# Reading a Nanobody Interface on the InsH N-Terminal Domain

Target, the N-terminal domain of a transposase InsH protein from Eubacteriales: MSFVPNDVNNEQLSLFDSFTGLTEREQRVLSKSWAKPFAEIIFPAIDETPFAALYSIKSSRPNTPVNVLVGASVLQQLTNQSDDEINESLLFDIRYQYALHTTSFQEQPLSDRSLGRFRARCNAYYDETGVDLLHDAVMSLL

Starting binder, a nanobody, with residues numbered sequentially along the chain: QVQLVESGGGLVQPGRSLRLSCAASGYDISIFKMAWYRQAPGKQRELVASINADGRTDYADSVKGRFTISRDNGKNTVYLQMNSLKPEDTAVYYCNVEIIDYWGQGTQVTVSS

The two are predicted to dock like this:
């Protein structure tokens, strides 16, 4: 039997981490960048708990983890990037992937509409409750 | 871990100027909101000035127009330029990284006639 199954490709993909694939010099440069304190301080401080109310109301889950959505919103505020620009940064800039803890993902989790849909869900919740979950989370981290 | 070192304090006469520095090591602080606080003996610590990562600033009313906060991300340093100093500005001045509530050791500023 000379079949090469998809498991070989998955094993190689599961072993890939875009950070560990960097040279030692590249890892050191990244570790001295803004991405390190973001990954170690800001991202872990994201409190997902208040956002549970969005999904209890609709009984649905986002495709993208809430901490990544909030973290991308924080980076967007810090960098003044559009949704398209932050999405491209996550796809092509390892500093963004490192900051958001996505270096081990097989595909980056933000789609073209992820941030827009997330904001719309937060806005609907604000209209009903007066609580701006995303604004409060972002400003508490900055 | 971040390490903050304040400097530039001292004894000065009213109307004079001082420039405080807060040098950070360990982390690149360019993404953090930074602040100066002060605490006079027997009083609560109060916000003096803050500066966001994008350079937007905010000031306590008592220092607005006299104090200027700035940052130099290339030197990983935050500054407080204090002009037209008054005796009521006498305090220990602290640098702070807002999100982690981490503080330096402080630098004493004394304004006396």
């Amino acid at each position: 039997m000379s079949f090469v199954p998809n498991d070989v490709n998955n094993e190689q993909l599961s072993l890939f981490d875009s950070f560990t694939g960097l040279t030692e010099r590249e890892q050191r440069v990244l570790s001295k960048s803004w991405a390190k304190p973001f990954a170690e301080i800001i991202f872990p401080a994201i409190d997902e708990t208040p956002f549970a109310a969005l999904y209890s109301i609709k009984s649905s889950r986002p495709n993208t983890p809430v901490n990544v959505l909030v973290g991308a919103s924080v980076l967007q505020q810090l960098t003044n990037q559009s949704d398209d620009e932050i999405n491209e940064s996550l796809l092509f800039d390892i500093r963004y992937q490192y900051a958001l803890h996505t270096t081990s993902f097989q595909e980056q989790p933000l789609s073209d509409r992820s941030l827009g849909r997330f904001r719309a869900r937060c806005n609907a919740y604000y209209d009903e409750t007066g609580v701006d979950l995303l604004h409060d989370a972002v400003m508490s981290l900055l | 871990q971040v390490q903050l070192v304040e400097s530039g304090g001292g004894l000065v006469q009213p109307g004079r100027s001082l420039r405080l520095s807060c040098a950070a090591s360990g982390y690149d602080i360019s993404i953090f909101k930074m602040a100066w606080y002060r605490q006079a003996p027997g009083k609560q610590r109060e916000l003096v000035a803050s500066i966001n990562a994008d350079g937007r600033t905010d000031y306590a009313d008592s220092v607005k127009g006299r104090f200027t906060i700035s940052r130099d991300n290339g030197k990983n340093t935050v500054y407080l330029q204090m002009n037209s100093l008054k005796p009521e500005d006498t305090a220990v001045y602290y640098c702070n990284v807002e999100i982690i509530d981490y503080w330096g050791q402080g630098t004493q500023v004394t304004v006396s006639s």

No laboratory measurement lies behind what follows: the structures and the effects on binding are all computed predictions.

## The start of CDR1

Q: Round one makes a single edit, Y27D, in the binder's CDR1. How does it compare with the starting design, which is the first running best?

A: Y27D is predicted to be severely harmful, so the starting design remains the running best. Before the edit, the binder's Tyr27 lies against the target's Lys36, Pro37 and Ile41 and hydrogen-bonds to Glu40. With Asp27 the model no longer finds a placement it trusts, so there are no new contacts to compare. A likely reason is that Asp has no aromatic ring to cover this patch.

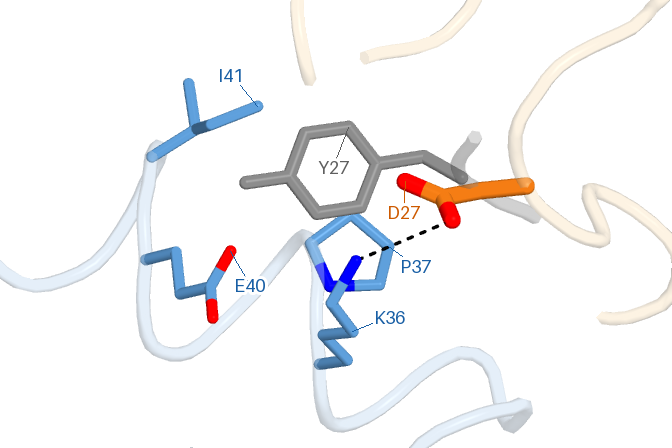
Close-up of Y27D, with the old side chain in gray, the new one in orange and the target's Lys36, Pro37, Glu40 and Ile41 in blue. Each close-up shows one of several predicted models, with close polar atoms joined by dashes; the discussion ignores those that don't recur across predictions.

Q: Round two pairs K33V in CDR1 with D101N in CDR3, again on the starting design. What does the pair do?

A: The pair is predicted to be harmless, neither helping nor hurting to any real degree, and it is not carried forward. The binder's Lys33 only grazes the target's Leu142, and Val33 has no lasting contact. Residue 101 has none as either Asp or Asn. The binder does settle differently: Tyr27 gives up its hydrogen bond to the target's Glu40 but gains packing on Ser31 and Lys32, while Asp28 trades its contacts with Trp34 for a backbone-to-backbone hydrogen bond with Lys32. Perhaps these gains and losses roughly cancel.

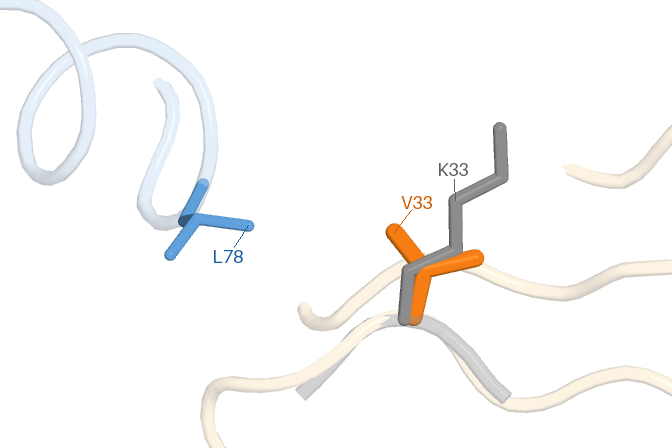
Close-up of K33V, with the old binder laid onto the new pose and the target's Leu78 drawn.

Q: Round three returns to position 27 with Y27I, on the same running best. What happens with a greasy, non-aromatic side chain there?

A: By the score, Y27I is inferior by a wide margin, and the running best is unchanged. Tyr27's packing on the target's Lys36, Pro37 and Ile41, and its hydrogen bond to Glu40, have no dependable replacement, because the model cannot settle on a pose. Ile is hydrophobic but has neither a ring nor a hydroxyl. As Asp27 lacks both too, the inference is that a greasy side chain alone does not stand in for Tyr here.

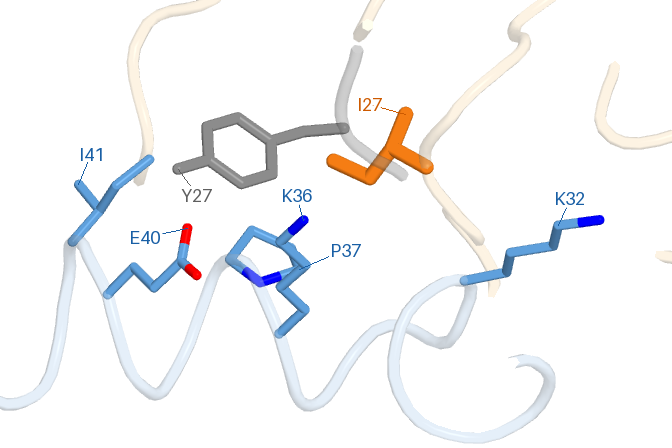
Close-up of Y27I, with the target's Lys32, Lys36, Pro37, Glu40 and Ile41 drawn.

Q: Round four moves one residue along CDR1 with D28L. How does the running best respond?

A: The edit is predicted to destabilize the complex strongly, and it is dropped. In the running best, the side chain of the binder's Asp28 hydrogen-bonds to the backbone of the target's Trp34, and the residue also packs on Ser33 and Trp34. Leu28 leaves the model without a pose it can stand behind. Leu cannot make a side-chain hydrogen bond, which may be part of the cost.

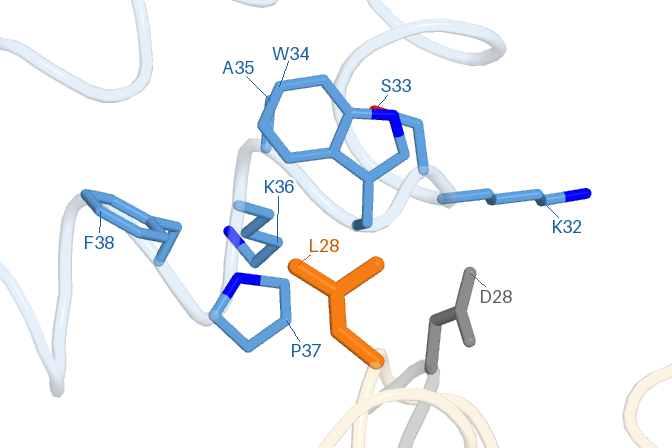
Close-up of D28L, laid onto the earlier design's pose, with the target's Lys32, Ser33, Trp34, Ala35, Lys36, Pro37 and Phe38 drawn.

## CDR3 and its neighbor at position 32

Q: Round five turns to CDR3 with I100L, a swap between two side chains of the same composition but different branching. Does the shape matter?

A: It does: I100L is predicted to be helpful and becomes the running best. Ile100 packs only on the target's Ile41, whereas Leu100 reaches Pro37, Ile41 and Ile42. The pose also shifts. The binder's Phe32 gains packing on Trp34 and Ile99 on Leu142, while Tyr27 loses its hydrogen bond to Glu40 and Asp28 exchanges its side-chain contacts with Trp34 for a backbone-to-backbone hydrogen bond with Lys32. The wider hydrophobic contact plausibly outweighs the lost polar ones.

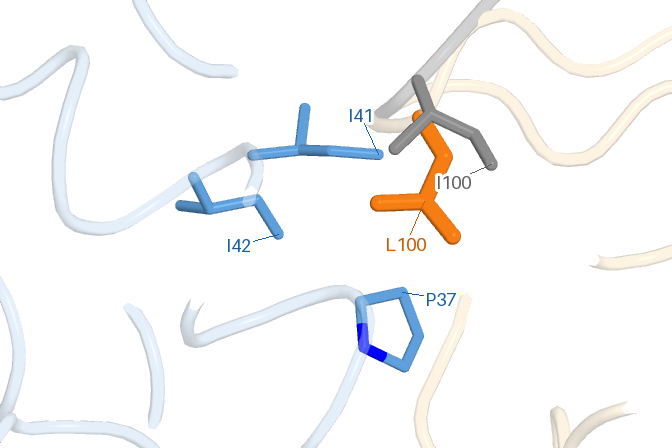
Close-up of I100L, with the old binder laid onto the new pose and the target's Pro37, Ile41 and Ile42 drawn.

Q: Round six makes two edits to this new running best, F32L in CDR1 and L100Y in CDR3. What is the joint effect?

A: Together they are predicted to be harmful, and neither is kept. The binder's residue 32 leaves the target's Trp34 and Pro37 for Ile41 and Ile42, while residue 100 shrinks its contact from Pro37, Ile41 and Ile42 to Ile41 alone. Tyr27 regains its hydrogen bond to Glu40, but Ile99 loses Leu142 and Tyr102 loses Ile41. The overall loss of hydrophobic contact around CDR3 may explain the result, though this round cannot say which edit does the damage.

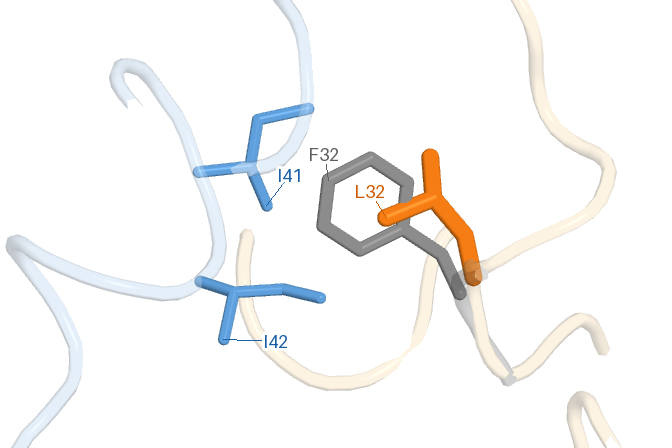
Close-up of F32L, with the old binder laid onto the new pose and the target's Ile41 and Ile42 drawn.

Q: Round seven trims a CDR3 side chain slightly with I99V. Does so small a change register?

A: Yes, I99V is inferior by the score, and the running best stands. The binder's Ile99 packs on the target's Ile42, Leu141 and Leu142; Val99 keeps Ile42 and Leu142 but loses Leu141. The likely reason is size, since Val is the shorter side chain and fills less of this greasy patch.

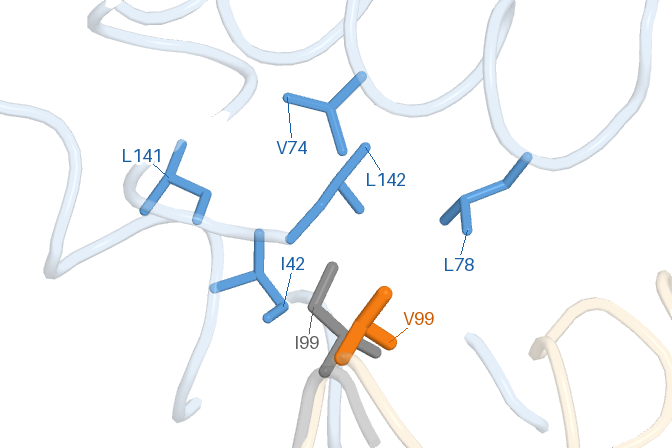
Close-up of I99V, with the target's Ile42, Val74, Leu78, Leu141 and Leu142 drawn.

## The center of CDR1

Q: Round eight puts two larger aromatics into CDR1 at once, D28F and F32W. How does the pair fare?

A: Badly: the pair is predicted to be severely harmful, and the running best stays in place. Before the edits, the binder's Asp28 shares backbone-to-backbone hydrogen bonds with the target's Lys32 and Trp34 and packs on Ser33, while Phe32 packs on Trp34 and Pro37. Afterwards the predicted placement is too uncertain to read contacts from. Added bulk is a possible cause, but the two edits cannot be told apart here.

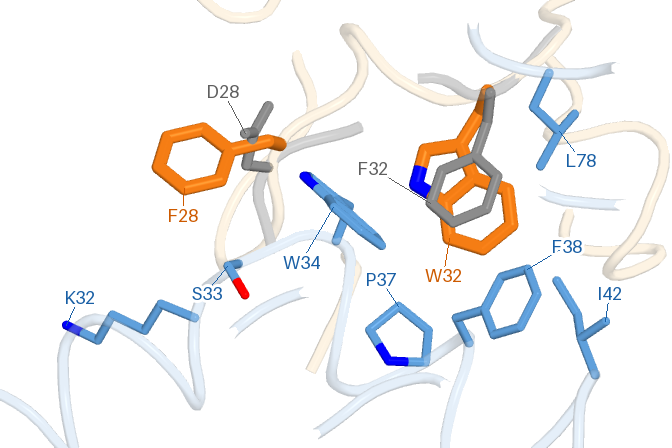
Close-up of F32W and D28F, laid onto the earlier design's pose, with the target's Lys32, Ser33, Trp34, Pro37, Phe38, Ile42 and Leu78 drawn.

Q: Round nine tests F32W by itself, with Asp28 left alone. What does the Trp do on its own?

A: F32W is predicted to be harmful, though less so than the pair, and it is not adopted. That suggests D28F adds to the damage in the double edit. The contacts do not explain the loss: Trp32 keeps the target's Trp34 and Pro37 and adds Phe38 and Leu78. Trp's extra size may carry a cost that a list of contacts does not show.

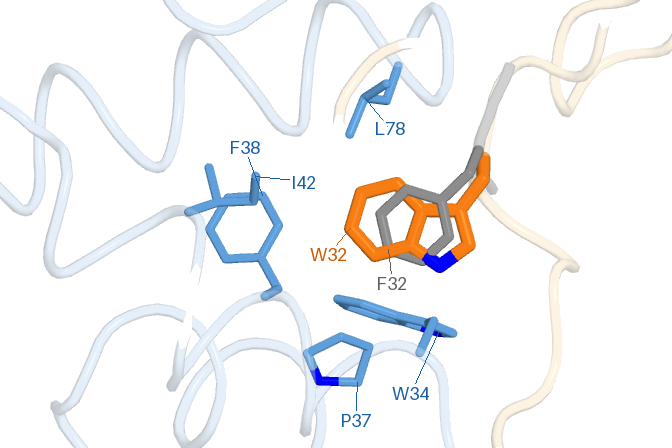
Close-up of F32W, with the target's Trp34, Pro37, Phe38, Ile42 and Leu78 drawn.

Q: Round ten tries F32Y, which keeps the six-membered ring and adds a hydroxyl. What does the hydroxyl bring?

A: F32Y is predicted to stabilize the complex and becomes the running best. Tyr32 still packs on the target's Trp34 and Pro37, adds Leu78, and gains side-chain hydrogen bonds to the backbone of Trp34 and Phe38. Because Trp32 also reaches Leu78 without benefit, the polar hydroxyl is the more likely source of the gain.

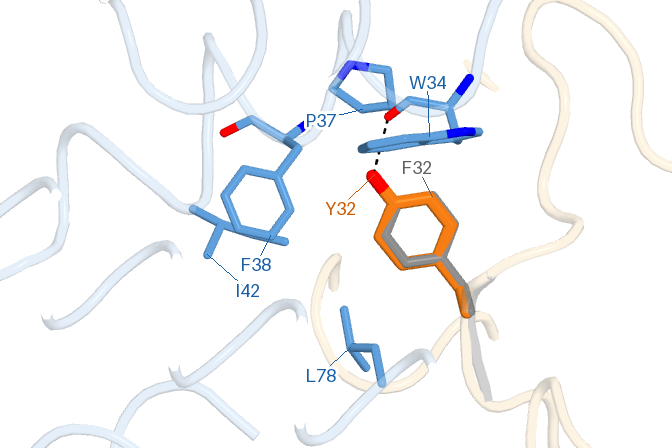
Close-up of F32Y, with the target's Trp34, Pro37, Phe38, Ile42 and Leu78 drawn.

## CDR1 edges, CDR2 and the end of CDR3

Q: Round eleven combines S30W in CDR1 with L100V in CDR3. What becomes of the running best?

A: The combination is far inferior by the score, and both edits are dropped. On contacts alone this is a surprise. The binder's Ser30 merely skims the target's Trp34, while Trp30 packs on it, and Val100 still touches Pro37, Ile41 and Ile42 as Leu100 does. The contacts leave the loss unexplained, and the two edits are not separated. A bulky Trp at 30 or a smaller side chain at 100 could each be at fault.

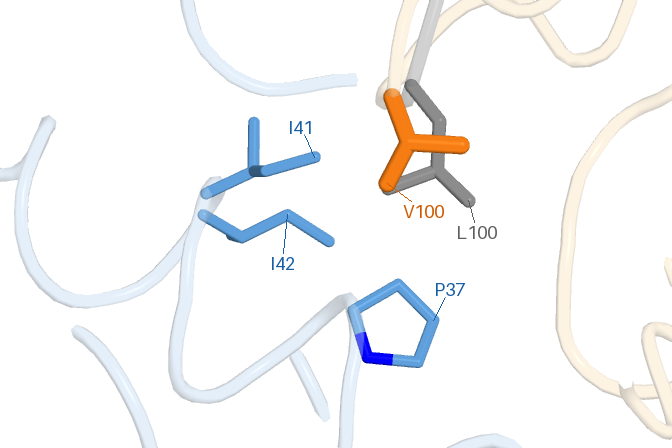
Close-up of L100V, with the target's Pro37, Ile41 and Ile42 drawn.

Q: Round twelve joins Y27L in CDR1 to D54N in CDR2. What is the outcome?

A: The pair is predicted to destabilize the complex strongly, leaving the running best as it was. The binder's Tyr27 now packs on the target's Ser31, Lys32, Lys36 and Pro37, but Leu27 holds only Pro37. Asp28 loses its backbone-to-backbone hydrogen bonds with Lys32 and Trp34, and Tyr32 loses Pro37. At position 54, Asn packs on Asn80, which Asp only brushes. Losing the ring at 27 is the likelier cause, in line with the earlier edits there, but this round does not prove it.

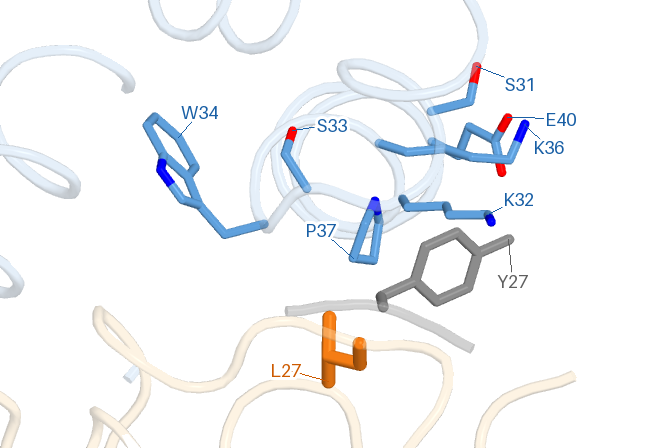
Close-up of Y27L, with the target's Ser31, Lys32, Ser33, Trp34, Lys36, Pro37 and Glu40 drawn.

Q: Round thirteen places a negative charge at the edge of CDR1 with G26D. Does it change anything?

A: Hardly: G26D is predicted to be harmless, with no gain to justify carrying it forward. Both Gly26 and Asp26 make only marginal contact with the target's Lys32. Opposite charges attract, but here the Asp probably sits too loosely against the lysine to matter.

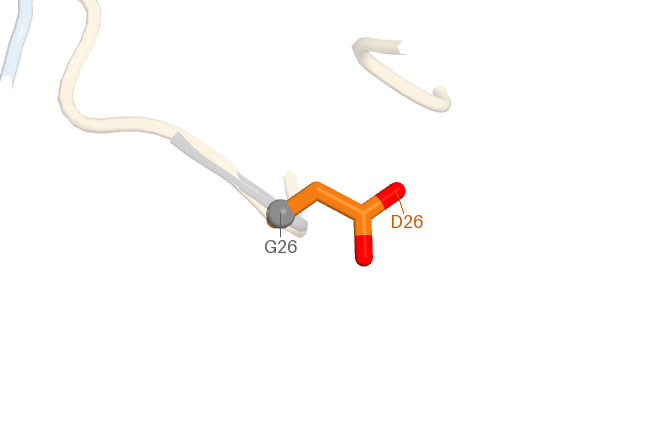
Close-up of G26D, where no target residue is close enough to be drawn.

Q: Round fourteen edits two loops together, D54Y in CDR2 and Y102F in CDR3. How does the pair compare with the running best?

A: The pair is superior by the score, and both edits enter the running best. The binder's Asp54 scarcely meets the target's Asn80, whereas Tyr54 packs on both Thr79 and Asn80. Phe102 packs on Ile41 just as Tyr102 does. The new contacts all come from Tyr54, whose larger side chain can cover more surface, but with no round testing either edit alone, the credit stays shared.

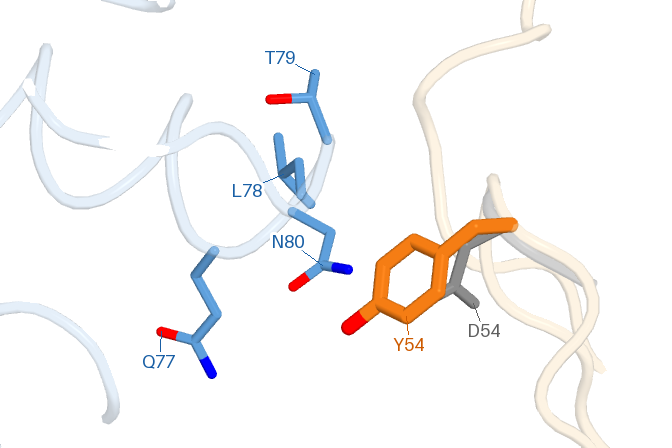
Close-up of D54Y, with the target's Gln77, Leu78, Thr79 and Asn80 drawn.

Q: Round fifteen tests D101N alone in CDR3. What does removing this charge do?

A: Nothing of note: the edit is predicted to be neutral, and the running best keeps its Asp. Neither Asp101 nor Asn101 has a steady contact with the target, which fits the flat result and agrees with the earlier round that paired this edit with K33V.

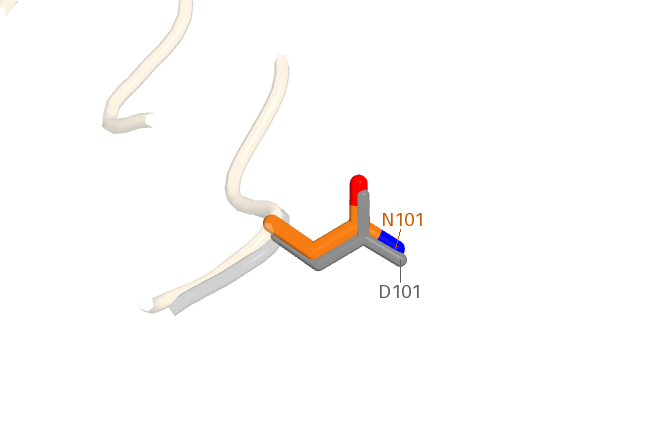
Close-up of D101N, where no target residue is close enough to be drawn.

Q: Round sixteen enlarges a CDR1 side chain with I31F. Is there room for it?

A: Apparently not: I31F is predicted to be severely harmful and is rejected. The binder's Ile31 packs on the target's Trp34 and Thr79, and with Phe31 the model loses confidence in any pose. Phe is hydrophobic like Ile, so its larger, flat ring is the more likely problem.

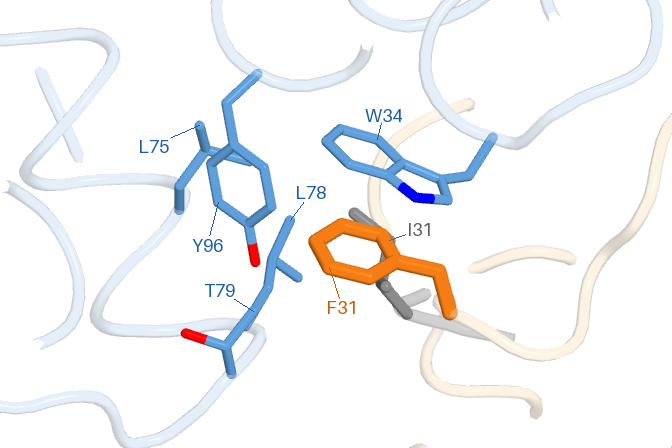
Close-up of I31F, with the target's Trp34, Leu75, Leu78, Thr79 and Tyr96 drawn.

## The design that stands

The overall best is the running best set in round fourteen. It carries I100L, F32Y, D54Y and Y102F, and it is predicted to be far superior to the starting design, with a confidently modelled interface.

Final design: QVQLVESGGGLVQPGRSLRLSCAASGYDISIYKMAWYRQAPGKQRELVASINAYGRTDYADSVKGRFTISRDNGKNTVYLQMNSLKPEDTAVYYCNVEILDFWGQGTQVTVSS

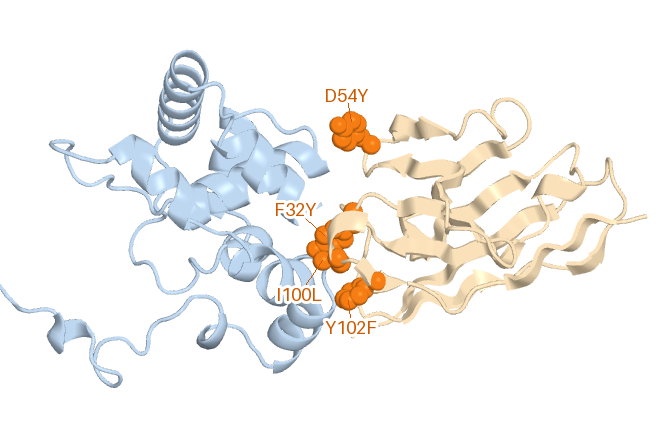
The whole final complex, with the target in pale blue, the binder in pale orange and the side chains that differ from the start shown as orange spheres.

## What this target wants from a binder

The predictions favor a binder whose CDR1 and CDR3 close over the target's Trp34, Pro37, Ile41 and Ile42, with CDR2 adding contact at Thr79 and Asn80.

In CDR1, they favor Tyr at 27: Asp and Ile each fare far worse alone, and Leu does so alongside D54N. The ring seems to matter more than the hydrogen bond to Glu40, which is lost in round five while the design improves. Asp is favored at 28, since Leu is strongly harmful and Phe appears to be, though Phe is tried only beside F32W. Ile suits 31, where Phe does not. Position 32 wants an aromatic ring with a hydroxyl: Tyr improves on Phe, while Trp is worse despite touching more of the target.

In CDR3, the predictions favor Ile over Val at 99 and Leu over Ile at 100. Tyr and Val at 100 appear only in losing pairs, so the case against them is weaker. Tyr at 54 and Phe at 102 are favored as a pair, with their separate shares unknown.

Positions 26 and 101 look tolerant of the edits tried, and 33 probably is too. What the predictions advise against is extra bulk in the middle of CDR1, loss of the ring at 27, and trusting added contacts alone as a sign of a better design.